# A nanobody against a DUF11 domain-containing protein

Target, a DUF11 domain-containing protein from the DPANN group: MVSFLRWLLMKKKMAFFAAFIVMSFFFGSSFDSFFGKIRGDETVKAGETLQYHVNVVNHAEEEIEDVNVKIFIYDLDEMIVTSTFDVENKDNSARSLLWDTSDVEPGEYLARITLSNDEFREVKHRYITII

Starting nanobody, numbered sequentially along the chain: QVQLQESGGGLVQAGGSLRLTCALSERPDSVNGMGWFRQPPGKEREFVASLYSYSGRTHYTDSVKGRFTISRDNAENTLYLQMNSLKTEDTAVYYCAAGQIFSITSAEGYDYWGQGTQVTVSS

Folding the sequences together gives this model.
Amino acid sequence: MVSFLRWLLMKKKMAFFAAFIVMSFFFGSSFDSFFGKIRGDETVKAGETLQYHVNVVNHAEEEIEDVNVKIFIYDLDEMIVTSTFDVENKDNSARSLLWDTSDVEPGEYLARITLSNDEFREVKHRYITII
Amino acid sequence: QVQLQESGGGLVQAGGSLRLTCALSERPDSVNGMGWFRQPPGKEREFVASLYSYSGRTHYTDSVKGRFTISRDNAENTLYLQMNSLKTEDTAVYYCAAGQIFSITSAEGYDYWGQGTQVTVSS
């Protein structure tokens, strides 16, 4: 397991007090996505509820705080958002997103699934077919 | 916690109009939709109208389509139901609701509910 907290990002100018810090502070964490498995319907009948389960996995040594998950449906300009939640270090948490497809025209739609807080943003895309 | 308070109910003659207001104490990003339900005397609560928070997309039950209009004022955290051409069968307790929408016609899709306001339409 690689923690970005164990690897240092070097700064050329070691300003003062802050200088000693922090040489050790970063790298590895940027390699690991916080997305776990995304499970859900790829095809739904118009009028039924589409459901996605998004697993959020924290491989790091520190908690990630105030994360949410969003689904944005491009051609419909529609967005569904979870409440915020925290994920403890070395733990995971799953969230469900539900989208009611009533009055949606049959067709293929692109969804953007965003996992984010103030410090990071990760994106995945999925196609959804409404029949 | 989101708290909802309906107002604007009352007694009105058939053919008249009434506007319901629902004040939300807050509207977190996870409030994906808002809607109105009603419970006629001796009947189950039924869907009336809904509005998606982001897109503004609306949906109406057939019996009110063309007569009722759902709308909102985001600056005031307020949801409205304008009811025109009222009929005696519109008599009910009207409830405001908000939350994630699992199905726009299902109460299960709404996490927060008001206490209701009585609308009575006399002939």

Structures and outcomes here are computed, not measured: the effect of each swap is inferred from how a structure-prediction model rates the interface.

1. The first round swaps a CDR1 serine for glutamate, S30E. Next to the incumbent, here the starting design, the S30E variant is predicted to bind the target far worse. S30 is a small side chain resting on the target's T82 and S83. With glutamate there, the model no longer places the residue reliably. A likely reason is charge: neither of those target residues offers a positive partner for the new carboxylate. The incumbent keeps S30.

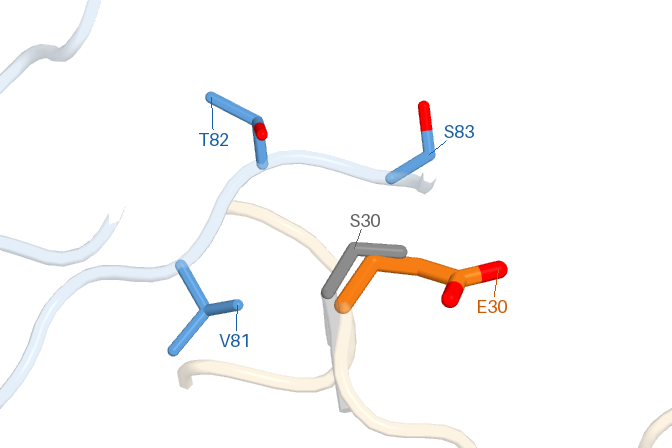
S30E in close-up, with the old side chain in gray, the new one in orange and the target's V81, T82 and S83 in blue. These views use one predicted model apiece and draw its polar contacts as dashes; some don't hold up in repeat predictions, and the text doesn't count them.

2. F102T trades an aromatic side chain in CDR3 for a small polar one. Note on F102T: predicted binding stays about where it was. In the incumbent, F102 packs against the target's L98, and its backbone hydrogen-bonds to T49. T102 loses the hydrogen bond but still touches L98, and that remaining contact may be enough to hold the level. The swap is not carried forward, so F102 stays.

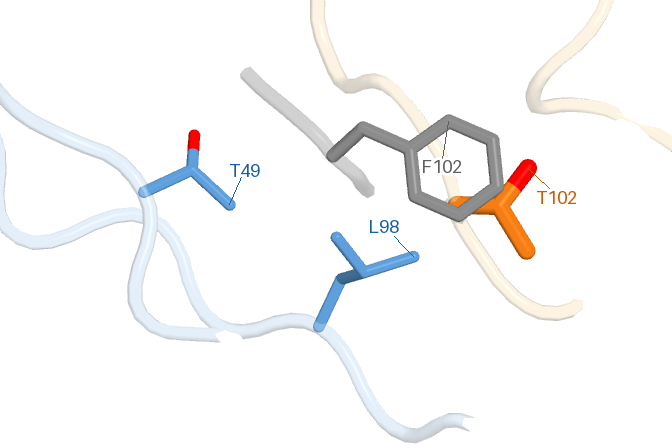
F102T in close-up, with the target's T49 and L98.

3. N32I puts a branched hydrophobic side chain in CDR1 in place of an amide. It leaves the binder's predicted hold on the target much looser than the incumbent's. N32 packs on the target's I80, and its side chain hydrogen-bonds to the backbone of V81. The model finds no dependable position for I32. Isoleucine could suit a greasy neighbor like I80, but it cannot form a side-chain hydrogen bond, which probably matters more here. N32 is retained.

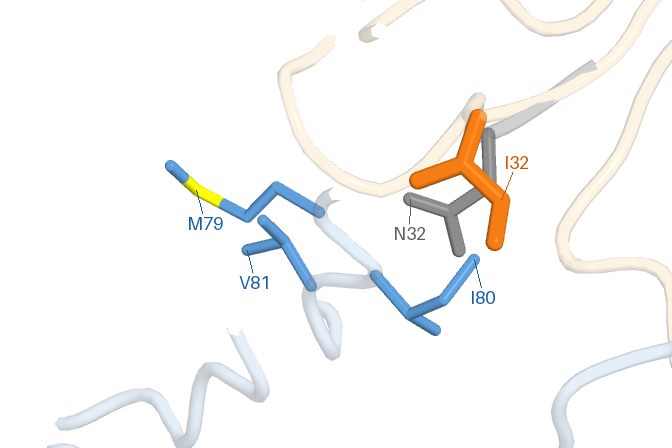
N32I in close-up, the variant laid onto the earlier design's pose, with the target's M79, I80 and V81.

4. S30W returns to position 30 in CDR1, this time with a large aromatic side chain. The interface with the target after S30W is plausibly more stable, according to the prediction. Where S30 meets T82 and S83, W30 covers both and reaches V81 as well. In CDR2, the binder's H59 also gains packing on S102. The broad, uncharged indole probably helps by burying more of the target's surface. The swap is carried forward, and the incumbent now has W30.

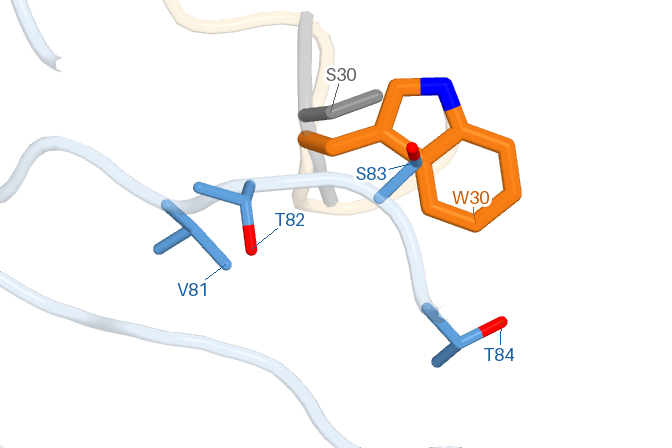
S30W in close-up, with the target's V81, T82, S83 and T84.

5. N32W tries a large aromatic side chain two residues further along CDR1. For binding to the target, N32W is predicted to be strongly detrimental. N32 now packs on both I80 and V81 and keeps its side-chain hydrogen bond to the V81 backbone. None of this can be read with confidence for W32. Tryptophan is much bulkier than asparagine and lacks its amide, so it probably cannot take over the same role. N32 stays.

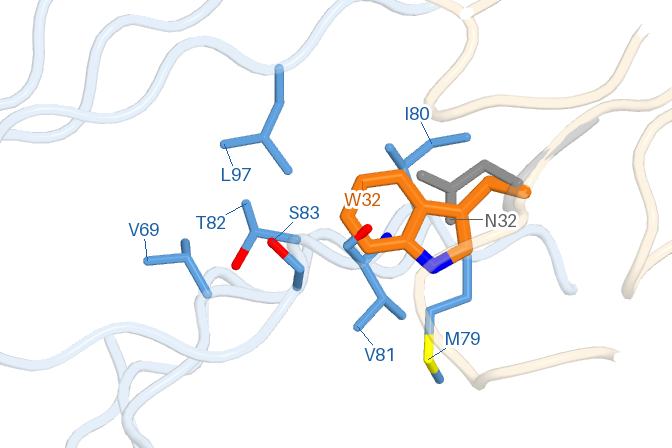
N32W in close-up, the variant laid onto the earlier design's pose, with the target's V69, M79, I80, V81, T82, S83 and L97.

6. N32V tests a smaller hydrophobic side chain at the same CDR1 position. The N32V variant's predicted affinity probably sinks far below the incumbent's. The contacts at stake are again the packing on I80 and V81 and the hydrogen bond to the V81 backbone, and V32 has no trustworthy placement against them. Valine is close to asparagine in size, so bulk is an unlikely culprit; the missing amide is the better guess. N32 remains.

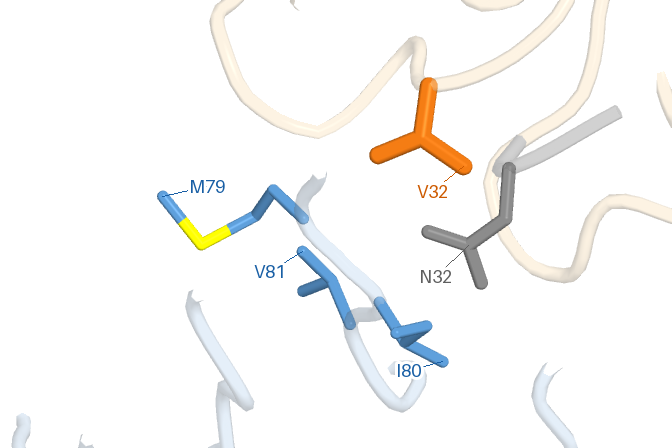
N32V in close-up, with the target's M79, I80 and V81.

7. R57Q replaces a positively charged CDR2 side chain with a neutral polar one. Next to the incumbent, the R57Q variant is predicted to bind the target far worse. R57 forms a salt bridge with the target's E78, and its side chain hydrogen-bonds to the backbone of D100 and S102. The model cannot settle Q57 in that place. Glutamine can still hydrogen-bond, but it has no charge to pair with E78, which probably accounts for much of the loss. R57 is kept.

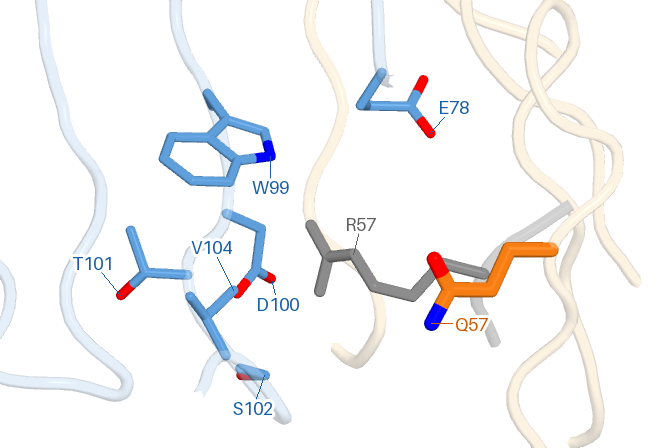
R57Q in close-up, with the target's E78, W99, D100, T101, S102 and V104.

8. W30D exchanges the incumbent's CDR1 tryptophan for a short acidic side chain. Note on W30D: predicted binding goes down, and by a large margin. W30 lies across V81, T82 and S83, whereas D30 has no clear position at all. Aspartate gives up the aromatic surface and brings a negative charge to a patch that offers no evident partner for it, in keeping with the result for glutamate. W30 stays.

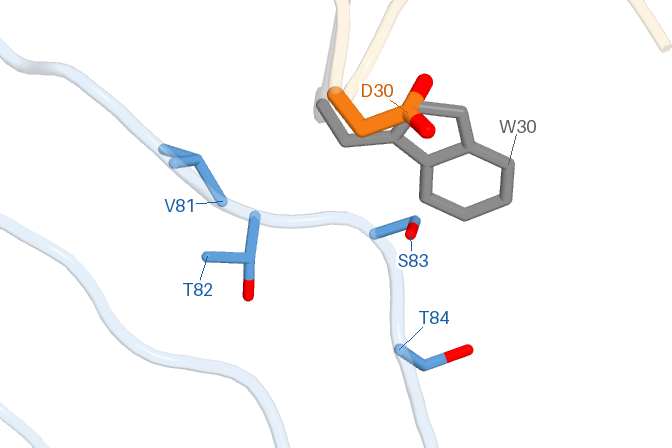
W30D in close-up, with the target's V81, T82, S83 and T84.

9. R57Q/H59S changes two CDR2 residues at once. The pair leaves the binder's predicted hold on the target much looser than the incumbent's. R57 supplies the salt bridge to E78 and the hydrogen bonds to the D100 and S102 backbone; H59 packs on S102 and hydrogen-bonds to D103. Neither replacement is placed with any certainty. Since R57Q alone already falls far, this round does not show what H59S contributes. Both original residues remain.

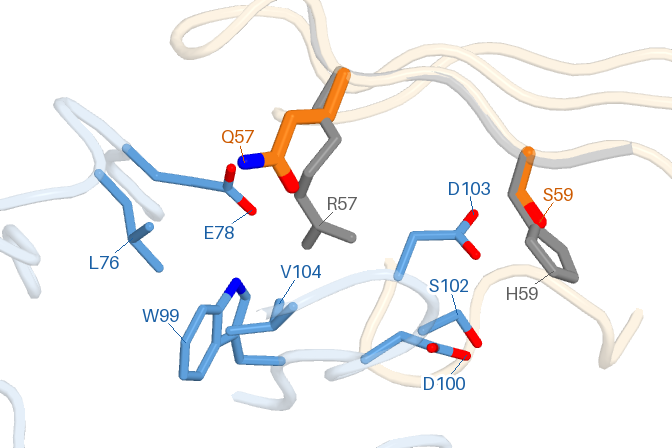
R57Q/H59S in close-up, the variant laid onto the earlier design's pose, with the target's L76, E78, W99, D100, S102, D103 and V104.

10. T105N swaps one polar CDR3 side chain for another. The interface with the target after T105N is plausibly about as stable as before, according to the prediction. T105 has no lasting contact with the target, and neither does N105. A polar exchange at a residue that does not engage the target would be expected to change little. The incumbent keeps T105.

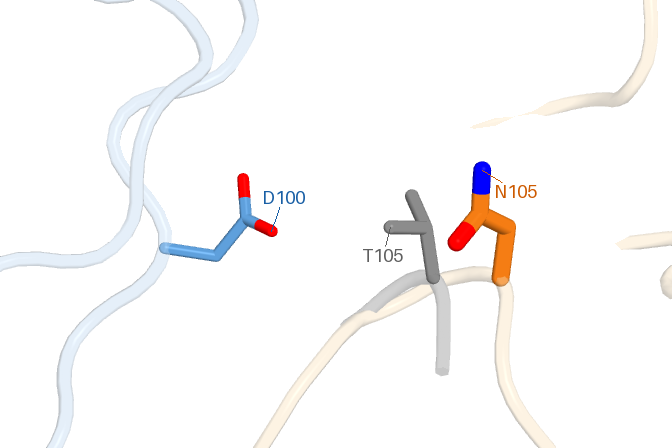
T105N in close-up, with the target's D100.

11. S55Q lengthens a small polar side chain in CDR2. For binding to the target, S55Q is predicted to be detrimental. S55 sits against E78 and hydrogen-bonds to it. Q55 loses that hydrogen bond and packs on the neighboring D77 instead. Glutamine is polar too, so its greater length is the likelier problem, carrying the side chain past the partner that serine meets. S55 stays.

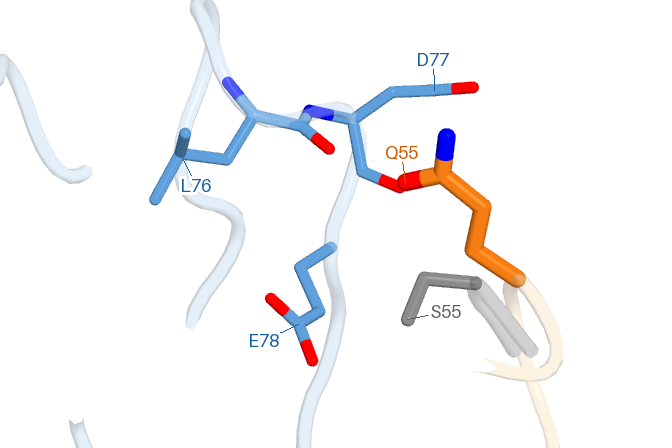
S55Q in close-up, with the target's L76, D77 and E78.

12. Y52L turns a CDR2 tyrosine into a purely aliphatic residue. The Y52L variant's predicted affinity probably sinks far below the incumbent's. Y52 packs on E78, I80 and W99, while its side chain hydrogen-bonds to the backbone of D100. L52 cannot be located with confidence. Leucine keeps some hydrophobic bulk but has neither the aromatic ring nor the hydroxyl, so it probably cannot do both jobs. Y52 is retained.

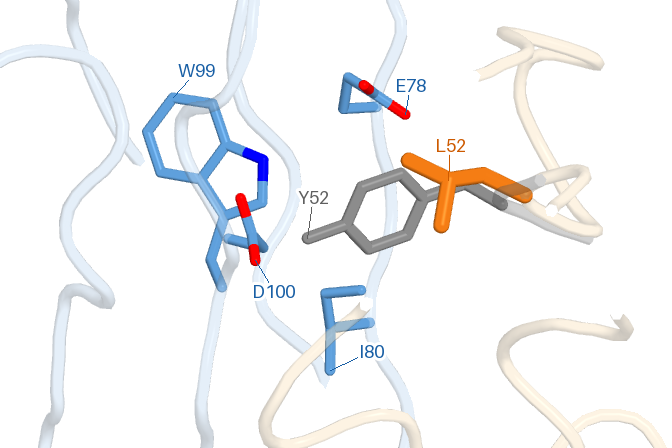
Y52L in close-up, with the target's E78, I80, W99 and D100.

13. S55I/R57P alters two CDR2 positions together. Next to the incumbent, the S55I/R57P variant is predicted to bind the target far worse. S55 contributes packing and a hydrogen bond to E78; R57 adds its salt bridge to the same residue and hydrogen bonds to the D100 and S102 backbone. Neither I55 nor P57 has a dependable pose. Both new side chains are uncharged and unable to hydrogen-bond, which probably leaves E78 poorly matched, but the round cannot divide the loss between them. S55 and R57 stay.

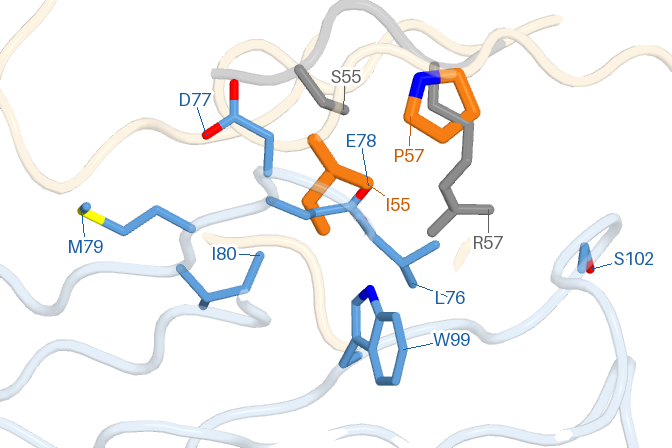
S55I/R57P in close-up, the variant laid onto the earlier design's pose, with the target's L76, D77, E78, M79, I80, W99 and S102.

14. Q100L places a hydrophobic side chain where CDR3 has a polar one. Note on Q100L: predicted binding goes down sharply. Yet Q100 makes only glancing contact with the target's V81 and S83, and L100 has no reliable placement to compare with it. The contacts do not explain so large a drop. Q100 remains.

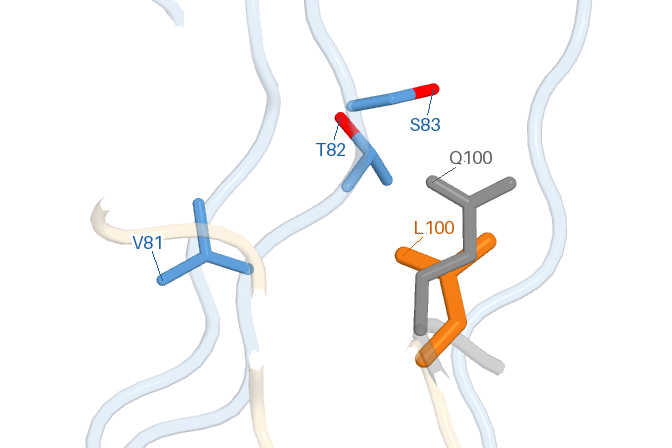
Q100L in close-up, with the target's V81, T82 and S83.

15. Y54R replaces a CDR2 tyrosine with a long, positively charged side chain. It leaves the binder's predicted hold on the target tighter than the incumbent's. Y54 packs on F72, D77, E78 and M79. R54 gives up the contact with E78, keeps the other three and adds a salt bridge to D77. Opposite charges meeting at D77 probably outweigh the lost aromatic packing. The swap is carried forward, so the incumbent now holds W30 and R54.

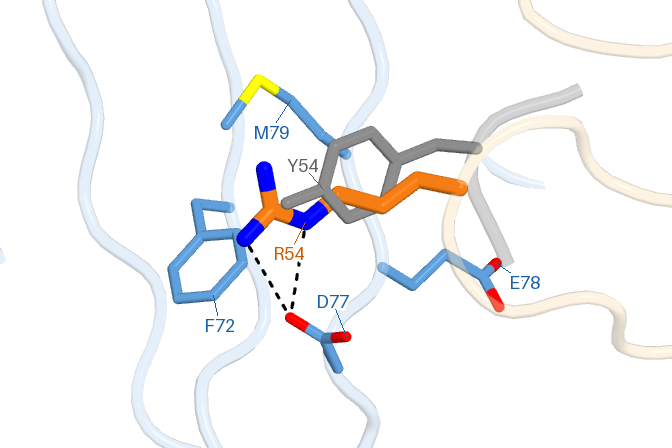
Y54R in close-up, with the target's F72, D77, E78 and M79.

16. Y52H keeps a ring at position 52 of CDR2, but a smaller and more polar one. The interface with the target after Y52H is plausibly far less stable, according to the prediction. Y52 is packing on E78 and I80 and hydrogen-bonding through its side chain to the D100 backbone; H52 has no settled place there. Histidine is aromatic and can hydrogen-bond, so the shortfall probably lies in its smaller size and missing phenol. Y52 stays.

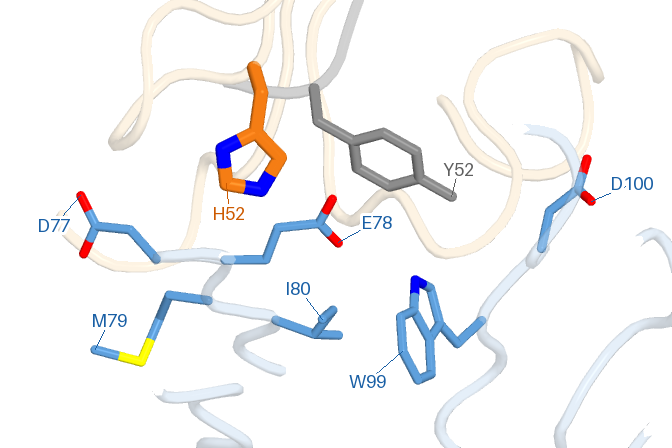
Y52H in close-up, with the target's D77, E78, M79, I80, W99 and D100.

17. Y52A cuts the same CDR2 side chain back to a methyl group. For binding to the target, Y52A is predicted to be strongly detrimental. The packing on E78 and I80 and the hydrogen bond to the D100 backbone both depend on a side chain that alanine mostly lacks, and the model gives A52 no firm position. Loss of both size and polarity is the probable reason. Y52 is kept.

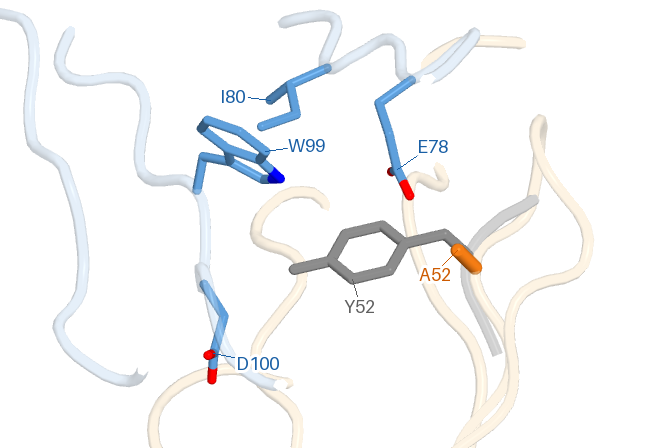
Y52A in close-up, with the target's E78, I80, W99 and D100.

18. D29E/I104L pairs a longer acidic side chain in CDR1 with a reshaped aliphatic one in CDR3. The D29E/I104L variant's affinity probably rises far above the incumbent's. D29 only grazes N68 and V81, while E29 forms a salt bridge with the target's K70 and packs on V81. L104 repeats what I104 does, packing on D100 and hydrogen-bonding to it through the backbone. Y52 and S103 also gain packing on D100. Glutamate's extra reach toward a positive partner probably helps, but the swaps are not tested apart, so the credit stays shared. Both are carried forward.

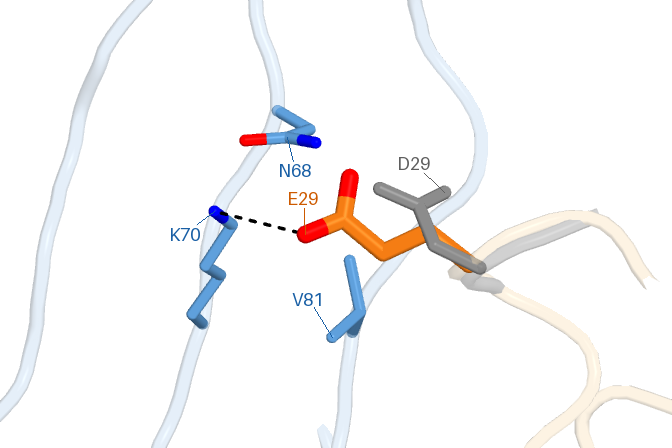
D29E in close-up, with the target's N68, K70 and V81.

This last incumbent is the best design overall, predicted to bind far better than the starting one. It carries D29E, S30W, Y54R and I104L: QVQLQESGGGLVQAGGSLRLTCALSERPEWVNGMGWFRQPPGKEREFVASLYSRSGRTHYTDSVKGRFTISRDNAENTLYLQMNSLKTEDTAVYYCAAGQIFSLTSAEGYDYWGQGTQVTVSS

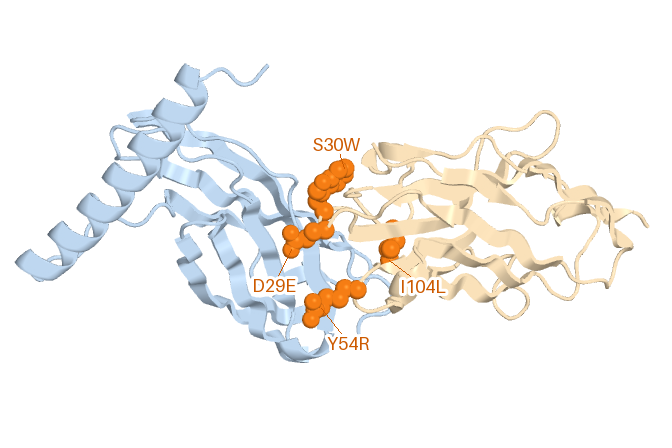
The whole final complex, with the target in pale blue, the binder in pale orange and the side chains that differ from the start as orange spheres.

What the predictions favor against this target is a binder that matches charge with charge and covers the neutral surface between. CDR2 carries much of the interface. Position 57 wants arginine, for E78 and the nearby backbone, and position 54 gains from arginine facing D77. Position 55 favors a small hydrogen-bonding serine beside E78. Position 52 wants a full tyrosine, since leucine, histidine and alanine all fall far short. H59 makes useful-looking contacts with S102 and D103, but its own importance remains untested.

In CDR1, position 32 calls for asparagine, and hydrophobic replacements, large or small, are best avoided. Position 30 favors a broad aromatic side chain over V81, T82 and S83, and acidic ones do badly there. One residue earlier, glutamate can pair with K70, although its benefit is not separated from that of leucine at 104. In CDR3, positions 102 and 105 tolerate the single swap tried at each, while Q100 is best left alone, for reasons the contacts do not reveal.